Target, a cupin domain-containing protein: MAKAKAKAGSRSKKSASRSAARRKPAARRRATAAAKQRRPHKFVKSHHREEDFKADGLRTYAHYRDLGVKDATHGMAVAHVIRFQGQCDPKLVSKDHLHEADFQMIYVLKGTITTEIKGEGVHTMHAGDCWLQPHSVVHKVLDYSEGCEVLEIVMPANFKTVELEK

Starting nanobody (VHH): EVQLVESGGGLVQAGGSLRLSCAASGRTSSIDLMGWFRQAPGKERTFVARISVESGSTYYADSVKGRFTISRDNAKNTVYLQMNSLKPEDTAIYYCAAEGSGFFTPGPGYWGQGTQVTVSS

The predicted pose of the binder on its target:
């Protein structure tokens, strides 16, 4: 049990009573102090709008459309559509790195993207293709087509990215 | 845990020059890009310029190209924005920002508190 109820309970609606039990390992939702309580997720929808793609970062080649999942799940997951602008510049994108996320999946919506995954080789993915990026596996992006769009889903929403120097 | 501290903002007449500084401290080895955004009154924060820590590659918003120059002092982990030929439209709070290498991660992970630049006509 790494972290007891990590911050999850401040606005918890734990008023509903349930049988107390060991949290499992030994988790229950009664008024015992040891259990984490999951807040209900919210319904969220996102209709495509061009104005929702935002250049919020220093990587001006990538625009992000937030899908509202982080807020709706209280940080359990984040999802966004990433649209790539301009020609790929390997000096900006082709760096070894890894993520400390528990789950990361990328689904190509439009165009192509080429990635290198340590131990698995180089893969070019087209619209309709996807891959699961294993946690803590070194990878890098080698190329993408102009206007490539991908859906990215990551859990938890607050993960670390570690850059590895060559 | 990276901290960014801006300095060098102030009041300047149109046509004048100003140099902003942003000193990075803490775990700076994780930083891949550093740069500047600005926010004019009543408007959204917008990109100004960025520099790659490793390669020195730069990129500028069209509105500042030819007038602003971003540079970096590797020994001091400090980024500078030299702003020349300033116009009243350049009036804004200027924010330093830094990002790690996460290709799929949106937005800067670190922000400074901002420094005011006011260009009088």

Every structure described here, and every gain, loss or lack of change in binding, is a computed estimate rather than a measurement.

## Design 1: R50K

R50K was predicted to bind less well than the template, meaning the best design so far and at this point the starting nanobody. Binder R50, in CDR2 (numbering is sequential along each chain), had rested against target L58 and L92. The lysine variant could not be placed reliably on the target. Since it kept the positive charge, charge alone was probably not what this position supplied.

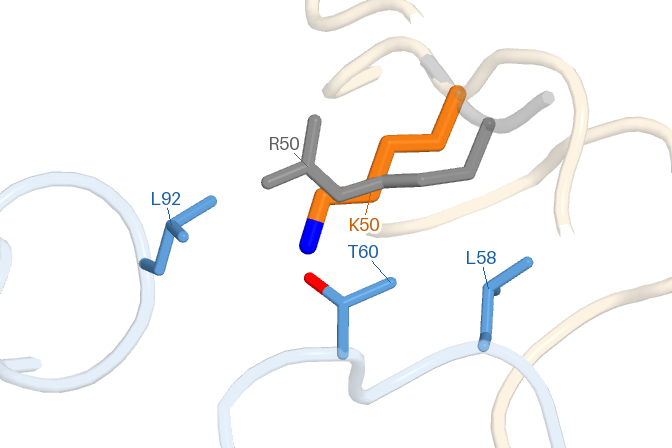
R50K near target L58, T60 and L92, with the old side chain gray, the new one orange and target residues blue. Dashes in these pictures mark polar contacts in a single prediction; only those that persist from model to model count as bonds in the text.

## Design 2: F103V/F104L/P108Y

For F103V/F104L/P108Y, expected binding was far weaker than the template's. All three positions lie in CDR3. Binder F103 had contacted target Y61, F84, V93, V141 and Y144, while F104 sat among I82, I106, I113, W131, V141 and E152, and P108 lay against G57. The mutations removed both rings from a largely hydrophobic pocket and put a bulky residue where proline had constrained the loop. No trustworthy pose resulted, and the loss could not be assigned to any one mutation.

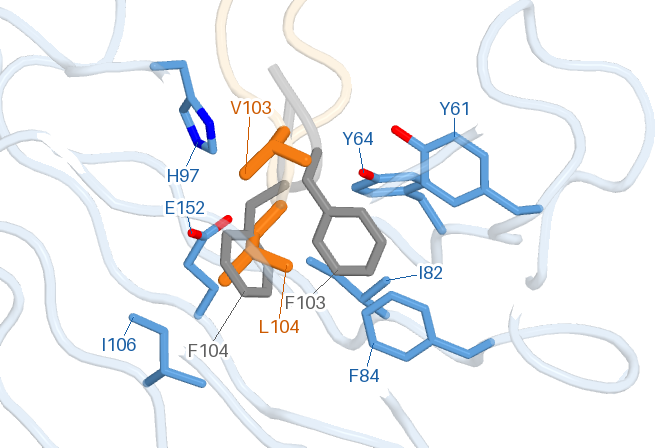
F104L and F103V with target Y61, Y64, I82, F84, H97, I106 and E152.

## Design 3: E54S

With E54S, predicted affinity held about steady. Binder E54, in CDR2, had been close to target E165, a pairing of like charges, and serine made no consistent contact. Elsewhere, binder G102 gained a backbone hydrogen bond to target R59, while F103 lost its own to Y64. The apparent repulsion may have cost little to begin with, and the template was retained.

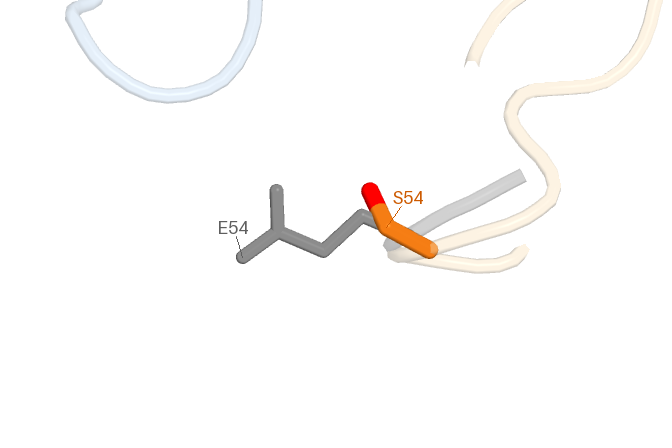
E54S, with the old binder laid onto the new pose and no target residue near enough to draw.

## Design 4: G35W/E99D/P106I

The computed effect of G35W/E99D/P106I on binding was strongly unfavorable. Binder G35, by CDR1, had only grazed target L58. In CDR3, E99 had lain against L58, hydrogen-bonded to its backbone and formed a salt bridge with R59, and P106 had contacted target Y64 and H80. The variant had no dependable pose. Crowding by tryptophan, the shorter reach of aspartate and a less constrained loop were all plausible causes that this design could not separate.

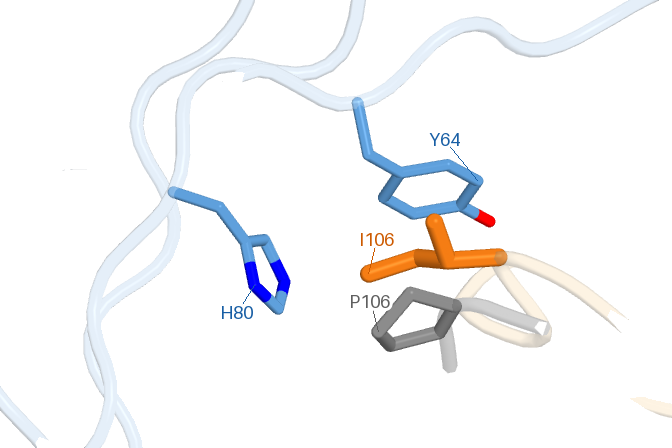
P106I beside target Y64 and H80, with the variant laid onto the earlier design's pose.

## Design 5: S101L

When S101L was made, modelled recognition of the target continued much as before. Binder S101, in CDR3, had brushed target R59, H97 and T161, and leucine made similarly faint contact with R59, K95, D96 and H97. These polar surroundings seemed to have room for a larger side chain but little to offer a hydrophobic one. The mutation was not kept.

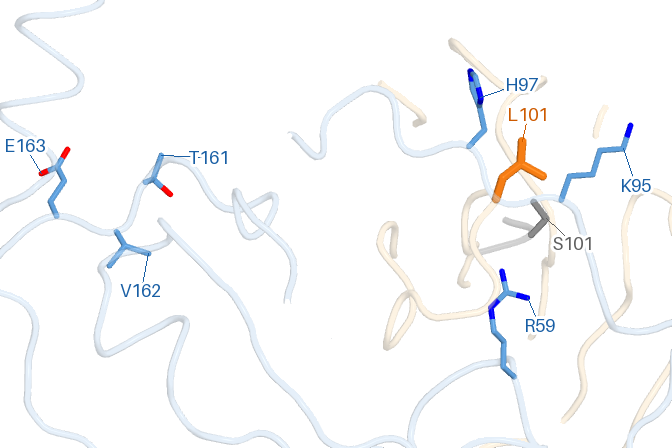
S101L with target R59, K95, H97, T161, V162 and E163.

## Design 6: F104V

F104V left the binder about as potent as the template in the prediction. Valine kept the backbone hydrogen bond to target H80 and the contact with E152, but traded the pocket around I82, I106 and W131 for H99, V154 and F159. Binder R50 and G102 also gained hydrogen bonds to target L58 and R59, respectively. These new contacts may have offset the missing ring. The template kept F104.

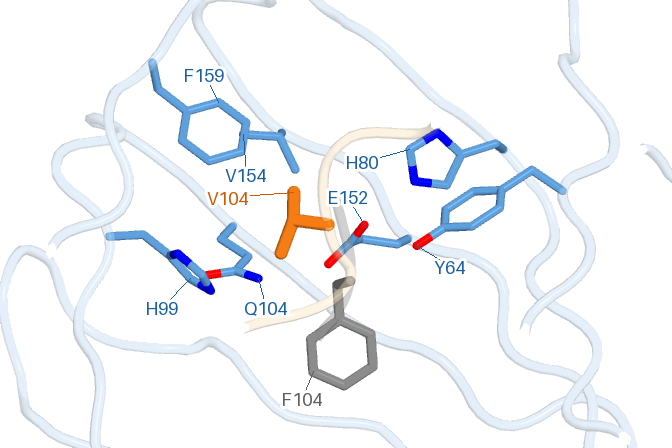
F104V with target Y64, H80, H99, Q104, E152, V154 and F159.

## Design 7: R50Q

Binding of R50Q was modelled, and the result was a loss relative to the template. As with lysine, no reliable pose emerged to show what replaced arginine's contacts with target L58 and L92. Glutamine is shorter and neutral, and it may have covered those leucines too poorly.

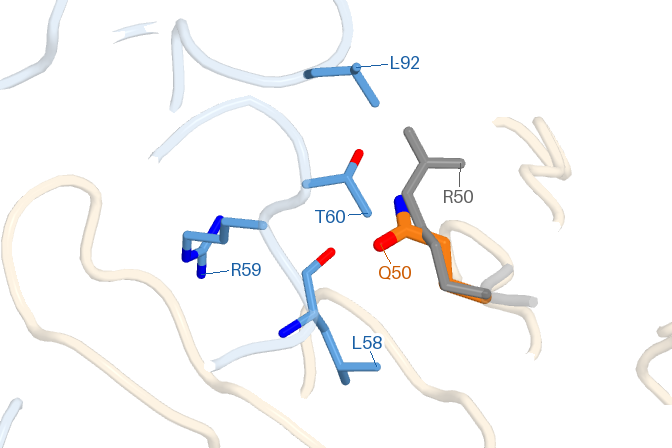
R50Q with target L58, R59, T60 and L92.

## Design 8: D32P/G35N/S101G

For D32P/G35N/S101G, binding was expected to be much weaker than the template's. Binder D32, in CDR1, had formed salt bridges with target R59 and K95, whereas G35 and S101 had made only marginal contacts. Proline removed that charge, asparagine added bulk near target L58, and glycine probably loosened CDR3. The variant's placement was too uncertain to interpret, and no mutation could be singled out.

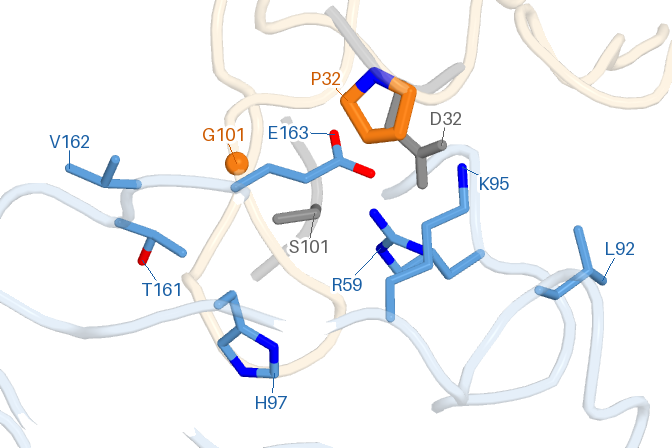
S101G and D32P with target R59, L92, K95, H97, T161, V162 and E163, the variant laid onto the earlier design's pose.

## Design 9: R50F

With R50F, computed affinity was essentially unchanged. Phenylalanine lay against target L58 and L92 just as arginine had, and binder F104 added contacts with target F84 and V150. Taken with the lysine and glutamine results, this suggested that position 50 needed a large side chain with a flat face, charged or not. R50 stayed in the template.

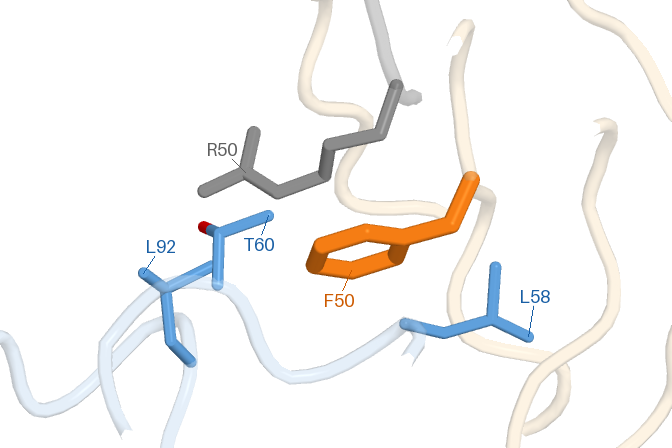
R50F with target L58, T60 and L92.

## Design 10: S29K/F103V/T105H

The predicted effect of S29K/F103V/T105H on binding was favorable, and this design became the template. Binder position 29, in CDR1, had no stable contact before or after. V103 lost target Y144 but kept Y61, F84, V93, V141 and the backbone hydrogen bond to Y64.

The clearest change was at binder position 105 in CDR3. Threonine had only skimmed target Y64 and F159, whereas histidine lay against F159, hydrogen-bonded to H99 and E152, and made a backbone hydrogen bond to R59. A polar ring suits such a mixed site and may explain the gain, although T105H was not tested alone. The result also showed that F103V, part of design 2, could be accommodated in a different combination.

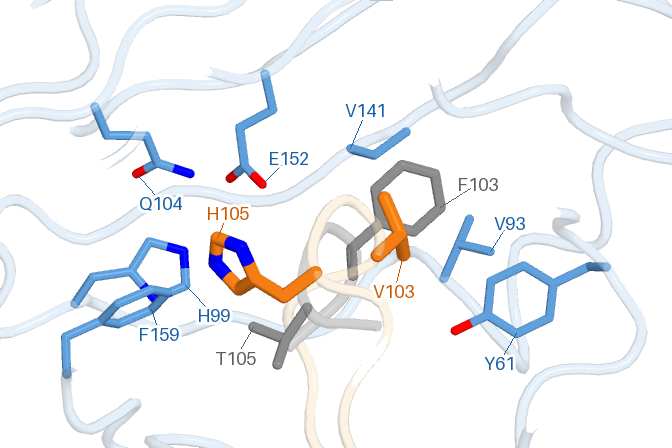
F103V and T105H with target Y61, V93, H99, Q104, V141, E152 and F159.

## Design 11: F104I

When F104I was made, predicted recognition of the target deteriorated. Isoleucine retained target I82 and E152 but lost F84, I106, I113, W131, V141, V150 and the backbone hydrogen bond to H80. It apparently left the pocket underfilled. The still smaller valine had been tolerated in design 6, but on a different template and with alternative contacts that isoleucine did not make. F104 was retained.

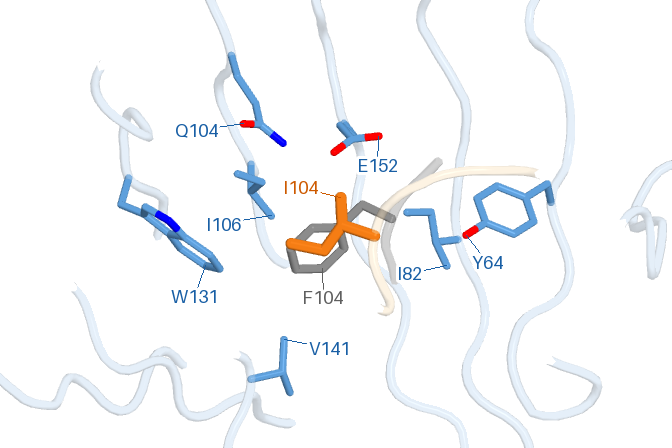
F104I with target Y64, I82, Q104, I106, W131, V141 and E152.

## Design 12: G109I

G109I rendered the binder more potent in the prediction and was carried forward. Binder G109, late in CDR3, had made no consistent contact, and isoleucine only brushed target D56 and G57. Elsewhere, binder D32 gained a salt bridge with target K95, R50 a hydrogen bond to T60, and K29 a contact with E165. Binder R27 lost target E163, and F104 lost F84 and its bond to H80. Isoleucine's own contacts did not explain the gain, though replacing a flexible glycine may have steadied the loop.

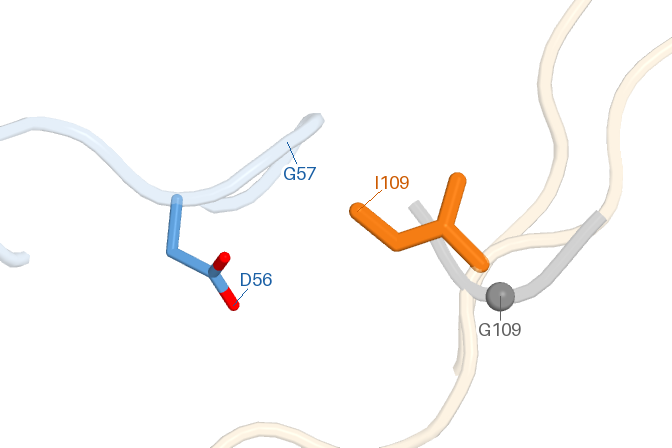
G109I beside target D56 and G57, with the old binder laid onto the new pose.

## Design 13: Y59N

Binding computed for Y59N fell below the template's. Binder Y59, in CDR2, had rested on target T60, which the smaller asparagine scarcely reached. Binder D32, R50 and S55 gained polar contacts, but in CDR3, G102 and V103 lost their hold on target Y61, and F104 lost a backbone hydrogen bond to R59. The tyrosine ring probably helped seat the binder on this target loop, and it was kept.

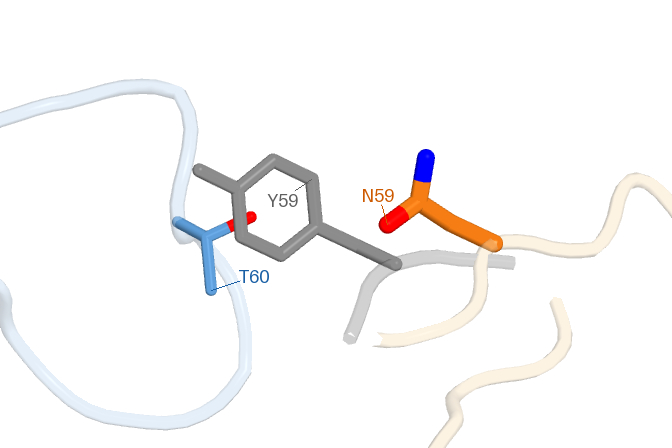
Y59N beside target T60.

## Design 14: G100R

For G100R, expected binding was stronger than the template's, and it became the new template. Binder G100, in CDR3, had offered only a backbone hydrogen bond to target R59. Arginine preserved that bond and reached target T161, lying against it and hydrogen-bonding to it. Binder S101 gained a backbone hydrogen bond to R59, while P106 lost contact with D56. The additions apparently outweighed having a positive charge close to R59.

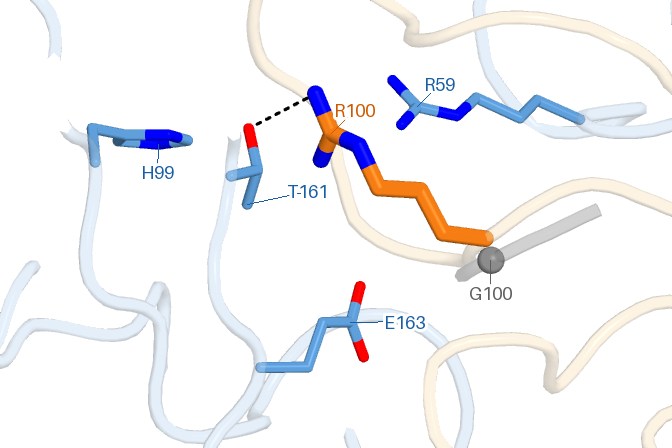
G100R with target R59, H99, T161 and E163.

## Design 15: K29G

With K29G, predicted affinity stayed about level. Binder K29 had grazed target E165 and K166, and glycine grazed E163. Binder D32 and S101 lost interactions with target K95 at no evident cost. The lysine thus seemed to contribute little here, and the template was left unchanged.

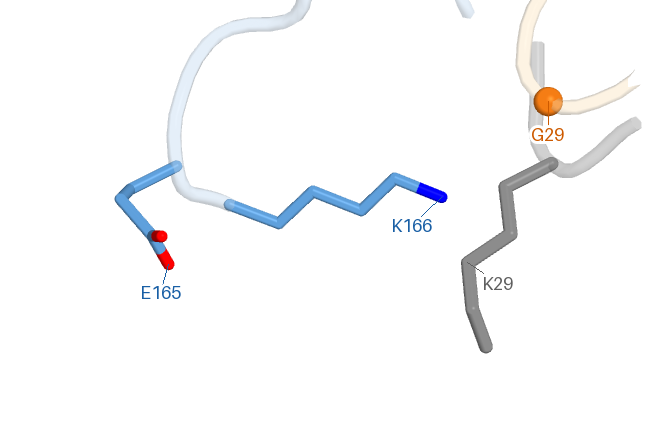
K29G with target E165 and K166.

## What the target wants

The best design overall was design 14, carrying S29K/G100R/F103V/T105H/G109I. It was predicted to bind far better than the starting nanobody, with moderate confidence in the modelled interface.

Final sequence: EVQLVESGGGLVQAGGSLRLSCAASGRTKSIDLMGWFRQAPGKERTFVARISVESGSTYYADSVKGRFTISRDNAKNTVYLQMNSLKPEDTAIYYCAAERSGVFHPGPIYWGQGTQVTVSS

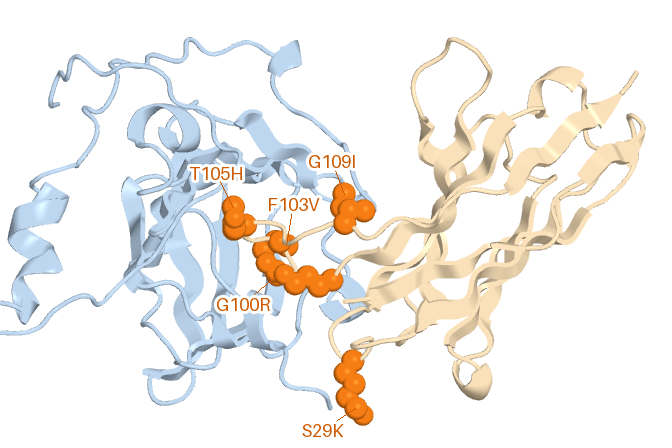
The final complex, with the target pale blue, the binder pale orange and side chains that differ from the start as orange spheres.

The predictions favored a hydrophobic CDR3 tip in the target's pocket. Binder position 103 accepted phenylalanine or valine against target Y61, F84, V93 and V141, and phenylalanine was the safest choice at 104, among I82, I106 and W131. The best design paired these with histidine at 105, near target E152 and F159. Single mutations supported arginine at 100, reaching target T161, and isoleucine over glycine at 109.

The other anchor was the target loop from G57 to Y61. Binder L33, F37 and F47 surrounded target L58, E99 paired with R59, and the CDR3 backbone added hydrogen bonds. Here the predictions favored arginine or phenylalanine at binder position 50 and tyrosine at 59. The mutations tried singly at 29, 54 and 101 made little difference.

The predictions argued against lysine or glutamine at 50, asparagine at 59 and isoleucine at 104. Binder D32, G35, E99, P106 and P108 were changed only in combinations that lost heavily, so they are best left alone until tested individually.